The target is the plasmid stabilization system protein ParE from Flavobacteriaceae.

Target sequence: MEEVIWTEIAVNDIKIIWQFYAEKDLVVANKIVDKIYLTGKNIKYPQQYQIDETLGLPFRRMIVMHFKLIYIEFENKILITNVFDTRQDPSKLKL

Starting nanobody, numbered sequentially along the chain: DVQLVESGGGLVQPGGSLRLSCAASESIDTDGVIAWYRQGPGEQRELVAVITQLLFTKYADSVKGRFTISRDNAKNMVYLLMSNLRPEDTAVYYCNRNGEPPWGQGTQVTVSS

The two are predicted to dock like this:
């Protein structure tokens, strides 16, 4: 079982998402963070999910609700590098 | 399921400090967002502070700058450090996951001169 690490970029992405939803309904915002965090933490194998069609190798992605988690394998760890809203323009994703 | 037990309440003079503790029965990093609520006499339960698994925090306006929420996942603990306490902070304080039942017994905080 490989260790899952949340990069500073990924944490900040989640914070922005949380802040946006918390303005409307804190309970909903908290459920979103719970779901994103739990889903990312439960990635067990580097190749568990598909290669991201926009970023290509080595980036893999999974969908949680309407958000996309981006991760790579690095030094036998799973690094979650980005979280972005699938309703937003993918070209705004920065690596 | 995570079980949450509150403690650390008591009687304190205005301007005083208390630290409330919320003990969890298992790892809280997977059960995530923990919040403190309070309920004064004849009032509805209100949010005081929240902390996420990634340490994002939010406070009620009435407590900003006076209260600090924190967590220690190694000890399965969430804390509420209350400073510069006022009589209007008198309430039963509860820790809870995202405002949903079941609620614990709570811990009484009484601020009285």
């Amino acid at each position: 079982m490989e260790e899952v690490i949340w990069t500073e970029i990924a944490v900040n992405d989640i914070k922005i998402i949380w802040q946006f939803y918390a303005e409307k309904d804190l309970v909903v915002a908290n459920k979103i963070v719970d779901k994103i965090y739990l889903t990312g933490k439960n990635i067990k194998y580097p190749q568990q999910y598909q290669i991201d069609e926009t970023l290509g190798l080595p980036f893999r992605r999974m969908i949680v609700m309407h958000f996309k988690l981006i991760y790579i394998e690095f030094e036998n760890k799973i690094l979650i590098t980005n979280v972005f809203d699938t309703r937003q323009d993918p070209s705004k994703l920065k690596l | 399921d995570v079980q949450l037990v509150e403690s650390g309440g008591g009687l304190v003079q205005p301007g005083g400090s208390l630290r409330l503790s919320c003990a969890a029965s298992e790892s809280i990093d997977t059960d995530g967002v923990i919040a403190w609520y309070r309920q004064g006499p004849g009032e509805q339960r209100e949010l005081v502070a929240v902390i996420t698994q990634l340490l994002f925090t939010k406070y009620a306006d009435s407590v900003k700058g006076r209260f600090t929420i924190s967590r220690d996942n190694a000890k399965n603990m969430v804390y509420l450090l209350m400073s510069n306490l006022r009589p209007e902070d008198t309430a039963v304080y509860y820790c809870n996951r995202n405002g949903e039942p079941p609620w614990g017994q709570g811990t009484q905080v009484t601020v009285s001169s």

Nothing here was measured in a lab: the structures and the effects on binding are all computational predictions.

The first round changed T to N at position 52, in the binder's CDR2, where the threonine rested against the target's W18. Following this change, the binder was predicted to bind much more weakly. It could no longer be placed reliably on the target, which left no contacts to inspect. Asparagine is more polar and lacks threonine's methyl group, so it may have been a poorer neighbor for tryptophan.

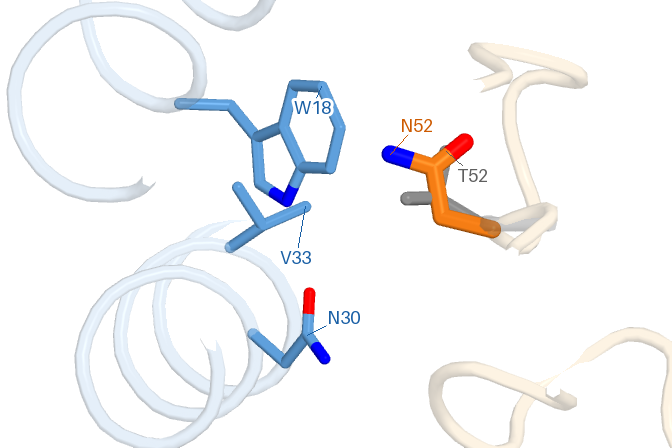
T to N at position 52 near the target's W18, N30 and V33, with the old side chain gray, the new one orange and target residues blue. Dashes in these pictures mark polar contacts in a single prediction; some don't hold up in repeat predictions, and the text doesn't count them.

Round two changed N to H at position 98, in CDR3. The asparagine lay against the target's V27 and hydrogen-bonded to both that residue's backbone and N30. Were the binder to take on this histidine, the predicted result would be a loss of binding. No dependable bound structure emerged. A rigid ring probably could not reproduce the two bonds made by the small amide.

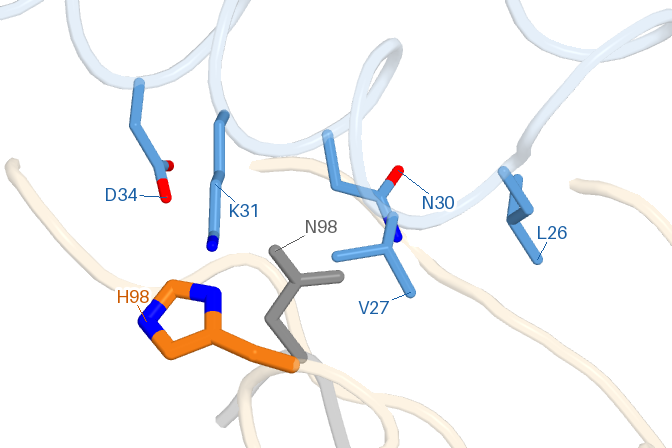
N to H at position 98, with the target's L26, V27, N30, K31 and D34.

Next came G to D at position 32, a CDR1 glycine that only grazed the target's D34. Basically, this pushed predicted binding sharply downward. The binder's position became uncertain, plausibly because the change put one negative charge beside another and added bulk where there had been no side chain.

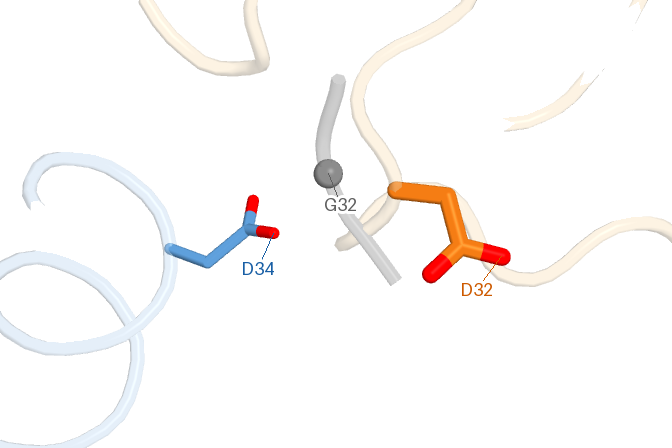
G to D at position 32, beside the target's D34.

Round four changed F to W at position 56, in CDR2. The phenylalanine nestled among the target's V11, I14, K15 and W18. In the tryptophan variant, predicted recognition of the target was far poorer than in the best design so far. The complex could not be modelled with confidence. Both residues are aromatic, but the double ring may have been too large for this spot.

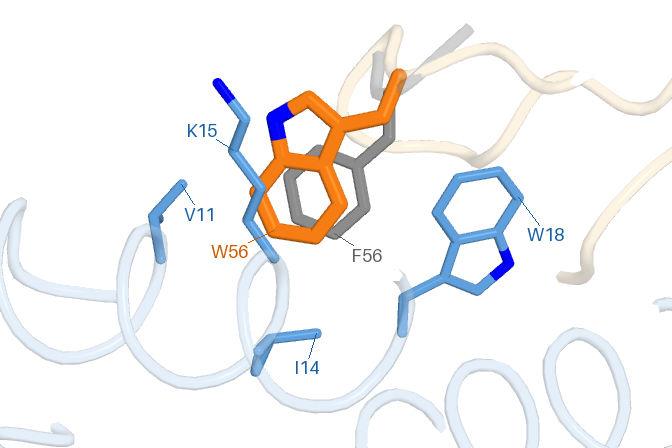
F to W at position 56, among the target's V11, I14, K15 and W18.

Round five changed N to Y at position 98, replacing the asparagine that bonded to the target's V27 and N30. The variant was predicted to bind about as well, and was not kept. Tyrosine gave up the original bonds but lay along the target's N30, K31 and D34 and hydrogen-bonded to D34. It apparently made an even trade, reaching a partner that the shorter histidine may have missed.

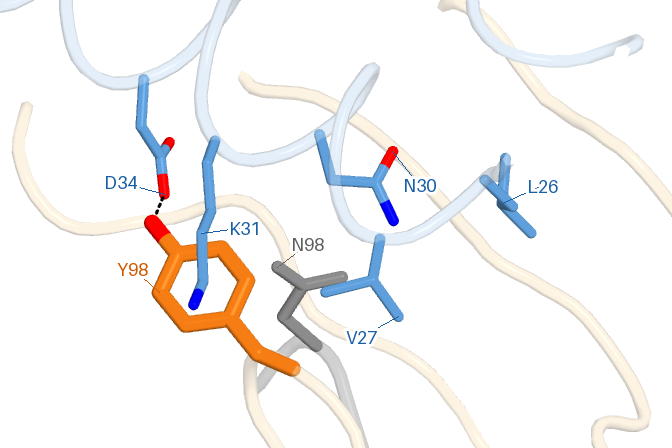
N to Y at position 98, with the target's L26, V27, N30, K31 and D34.

Round six changed G to P at position 32, the glycine at the edge of the target's D34. In this variant, the modelled interaction was greatly weakened. No trustworthy binding arrangement was found. Proline is uncharged, so repulsion could not explain both substitutions here. More likely, the loop needed glycine's small size or backbone freedom.

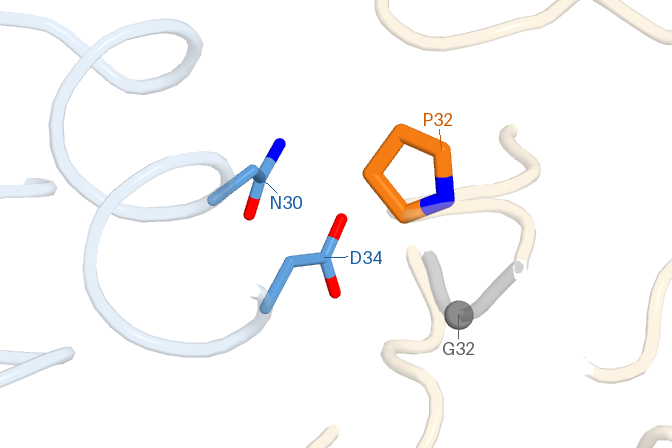
G to P at position 32, near the target's N30 and D34.

Round seven changed D to K at position 31, in CDR1, where the aspartate made only glancing contact with the target's D34. Following this change, the binder was predicted to bind more strongly, and it became the best design so far. The lysine formed no lasting contact with the target, so contacts alone did not explain the gain. Removing a negative charge near D34 may have eased repulsion.

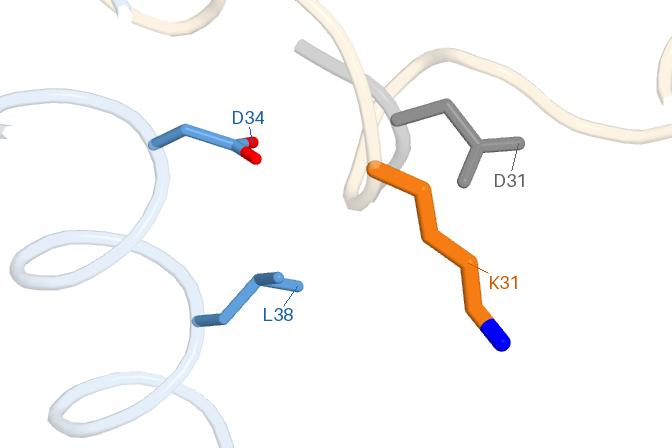
D to K at position 31, near the target's D34 and L38.

With that lysine carried forward, round eight changed Q to L at position 53, in CDR2. The glutamine hydrogen-bonded to the target's D34 and leaned on Y37. With leucine there, the expected result was a loss of binding. The new side chain touched the target's Y37 and L38, but the bond to D34 was gone. The extra hydrophobic contact seemingly could not make up for depriving that acid of a partner.

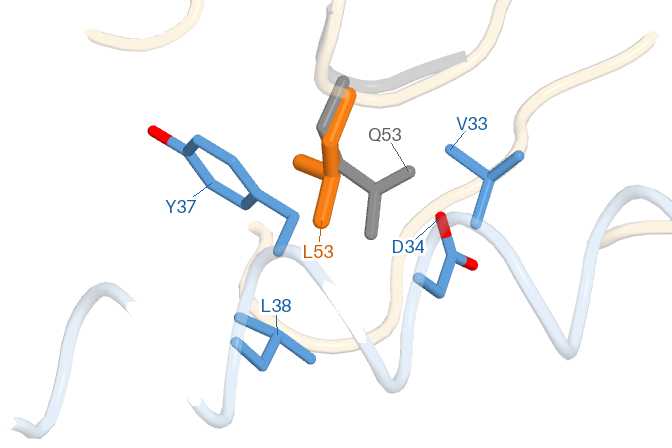
Q to L at position 53, with the target's V33, D34, Y37 and L38.

Round nine changed N to I at position 98, where the asparagine touched and hydrogen-bonded to the target's V27 and N30. This drove predicted binding steeply downward. The binder had no well-defined placement. Isoleucine's side chain cannot hydrogen-bond, and together with the histidine and tyrosine results, this suggested that the position needed a polar group able to reach a partner.

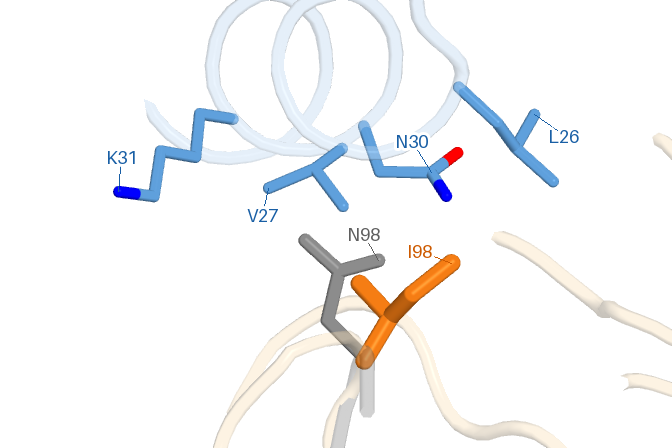
N to I at position 98, with the target's L26, V27, N30 and K31.

Round ten changed L to D at position 54, a CDR2 leucine that sat against the target's I14 and Y37. Predicted recognition was far poorer than in the best design so far. The modelling did not settle on a reliable complex. Aspartate would have had to shed water to enter a greasy patch, probably with nothing there to offset its charge.

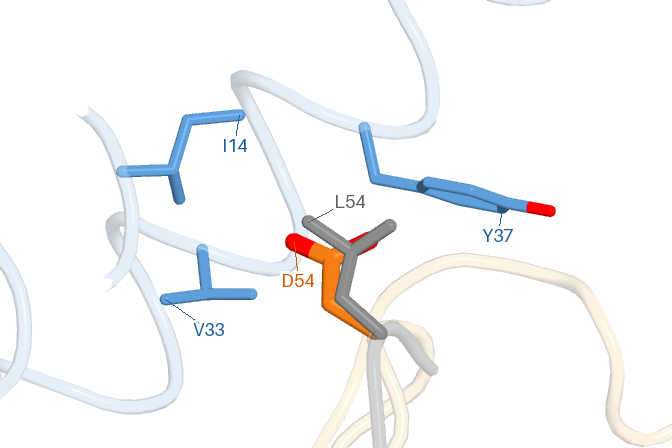
L to D at position 54, with the variant laid onto the earlier design's pose beside the target's I14, V33 and Y37.

Round eleven changed V to S at position 33, in CDR1, where the valine touched the target's N30. The variant was predicted to bind better and became the best design so far. Serine kept that contact and hydrogen-bonded to the target's D34 through both its backbone and its side chain. Nearby, the binder's Q53 switched from a side-chain bond with D34 to a backbone one, while its T30 gained contact with the target's L38 and its T52 with N30. A small hydroxyl likely suited this polar spot better than valine's methyl groups.

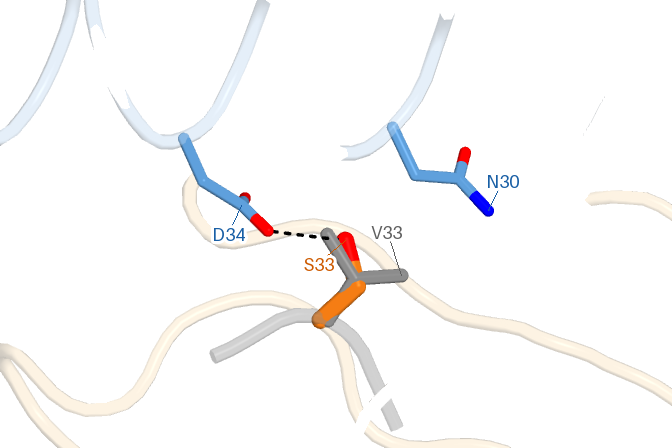
V to S at position 33, beside the target's N30 and D34.

On the design carrying both K31 and S33, round twelve changed T to N at position 52. The threonine now touched the target's W18, N30 and V33. In this variant, the predicted interaction was weakened. Asparagine stayed against the target's N30 and V33 and gained a hydrogen bond to N30, but it left W18, and the binder's N98 lost its bonds to V27 and N30. The one new bond appeared to come at the expense of two existing ones.

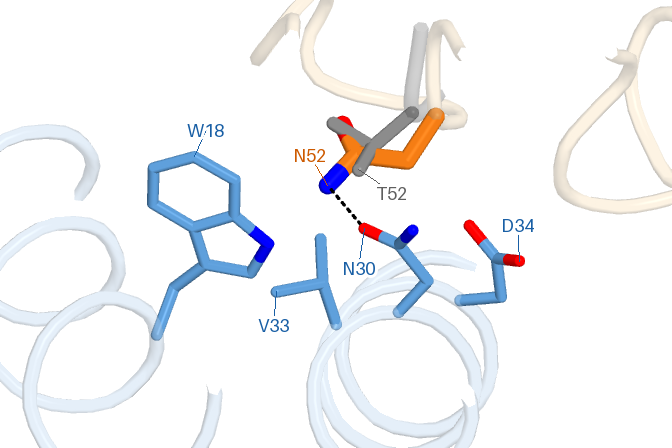
T to N at position 52, with the target's W18, N30, V33 and D34.

Round thirteen changed L to F at position 54, where the leucine contacted the target's I14, V33 and Y37. Following the swap, the binder was predicted to bind about as strongly as before, so leucine stayed. Phenylalanine kept those neighbors and reached the target's W6. However, the binder's T52 lost touch with the target's N30, its F56 with the target's V33, and its Q53 lost the backbone bond to D34. The ring seemed to suit the hydrophobic patch while nudging the rest of the loop away.

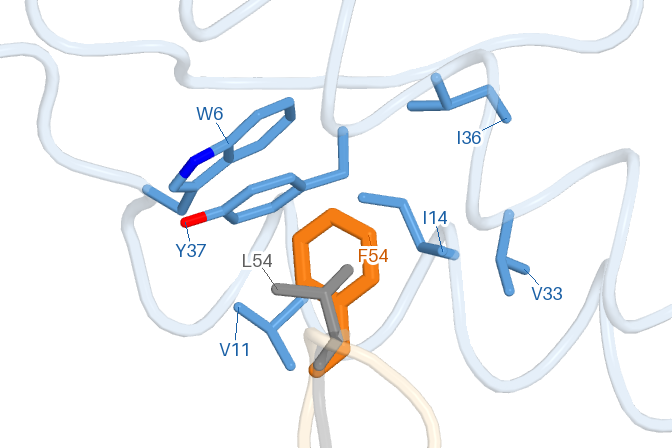
L to F at position 54, with the target's W6, V11, I14, V33, I36 and Y37.

Round fourteen changed D to W at position 29, in CDR1. The aspartate formed a salt bridge with the target's K41 and a hydrogen bond with Y37. Were the binder to adopt tryptophan here, the predicted result would be a large loss of binding. The ring merely brushed K41, and the binder's T30, T52 and Q53 each lost an interaction too. The charge pair had probably helped hold the neighboring loops in place.

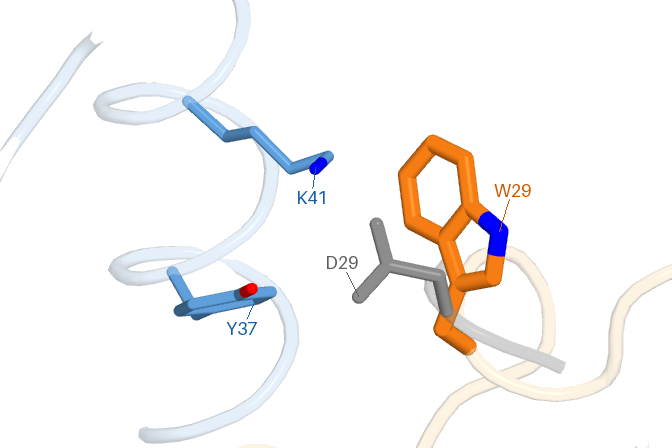
D to W at position 29, near the target's Y37 and K41.

Round fifteen changed S to Y at position 33, replacing the serine that touched the target's N30 and bonded to D34. Basically, this sent predicted binding far downward. No credible bound arrangement remained. Tyrosine also carries a hydroxyl, but on the end of a bulky ring that likely had no room where valine and serine had fitted.

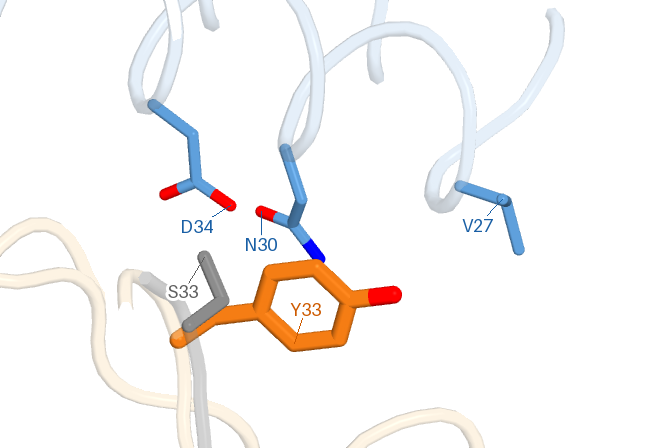
S to Y at position 33, with the target's V27, N30 and D34.

Round sixteen changed Q to L at position 53, this time with the binder's S33 present. The glutamine lay against the target's D34 and Y37 and bonded to D34 through its backbone. Predicted recognition improved, making this the best design so far. Leucine preserved those interactions and added the target's L38, although the binder's T30 lost contact with L38 and its V50 with L26.

The same change had hurt in round eight, and the only sequence difference between the two backgrounds was at position 33. With serine supplying a side-chain bond to D34, position 53 was presumably free to turn hydrophobic.

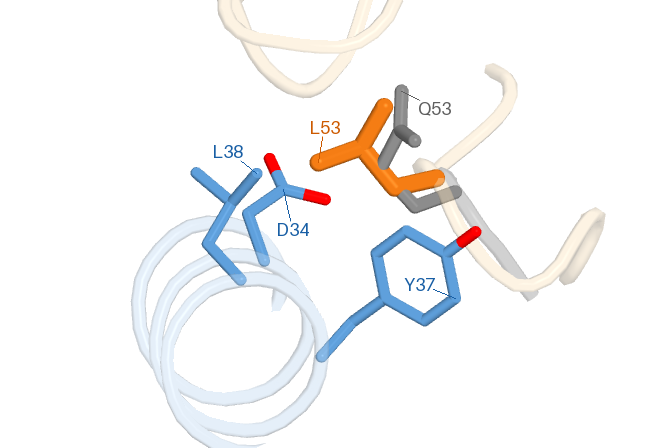
Q to L at position 53, with the target's D34, Y37 and L38.

Round seventeen changed D to E at position 29, where the aspartate paired with the target's K41. The variant was predicted to bind about as well and was not carried forward. Glutamate maintained the salt bridge, rested against the target's Y37 and K41, and hydrogen-bonded to Y37. The added contacts brought no clear benefit, suggesting that charge mattered more here than length.

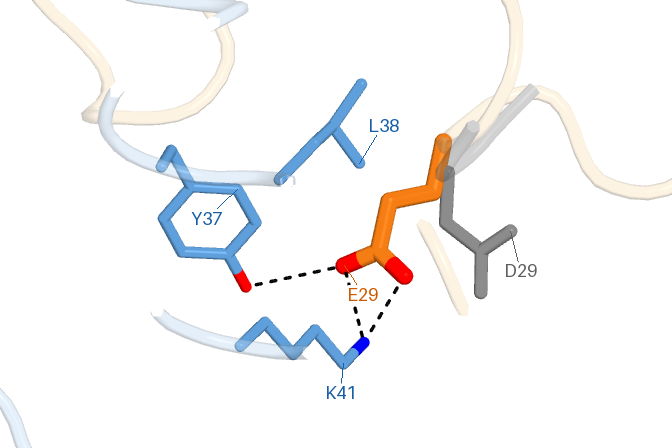
D to E at position 29, with the target's Y37, L38 and K41.

The best design overall came from round sixteen and carried three changes: D to K at position 31, V to S at position 33 and Q to L at position 53. It was predicted to bind far better than the starting nanobody, with a confidently modelled interface.

Final sequence: DVQLVESGGGLVQPGGSLRLSCAASESIDTKGSIAWYRQGPGEQRELVAVITLLLFTKYADSVKGRFTISRDNAKNMVYLLMSNLRPEDTAVYYCNRNGEPPWGQGTQVTVSS

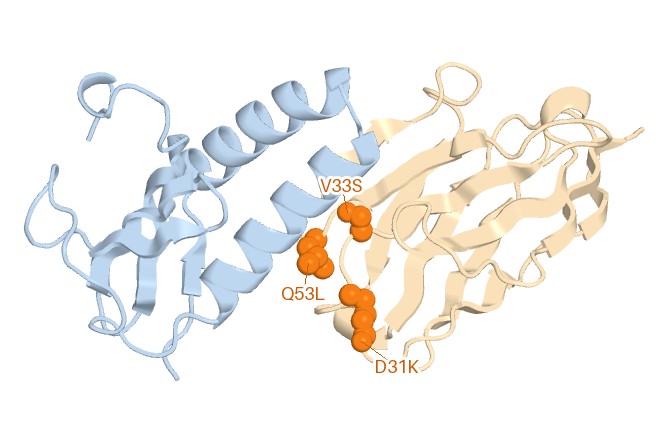
The final complex, with the target pale blue, the binder pale orange and the side chains that differ from the start shown as orange spheres.

For this helical face of ParE, the predictions favored hydrophobic side chains of the right size in the binder's CDR2. Phenylalanine at position 56 covered the target's V11, I14, K15, W18 and V33, and leucine or phenylalanine at 54 suited its I14, V33 and Y37. Threonine was preferred to asparagine at 52. Leucine at 53 paid off against the target's Y37 and L38, but only with serine at 33 to bond to D34.

On the polar side, the predictions favored an acid of either length at binder position 29, facing the target's K41, and lysine over aspartate at 31. Position 98 wanted a well-placed hydrogen-bonding group, either asparagine for the target's V27 backbone and N30 or tyrosine for D34. The binder's K58 against the target's W18 and L26, and its E100 paired with the target's K31, also contributed contacts but were never varied.

The changes to avoid, by these predictions, were replacing the binder's glycine at 32 with aspartate or proline, putting a charge into the greasy patch at 54, using histidine or isoleucine at 98, and introducing oversized rings at 29, 33 or 56.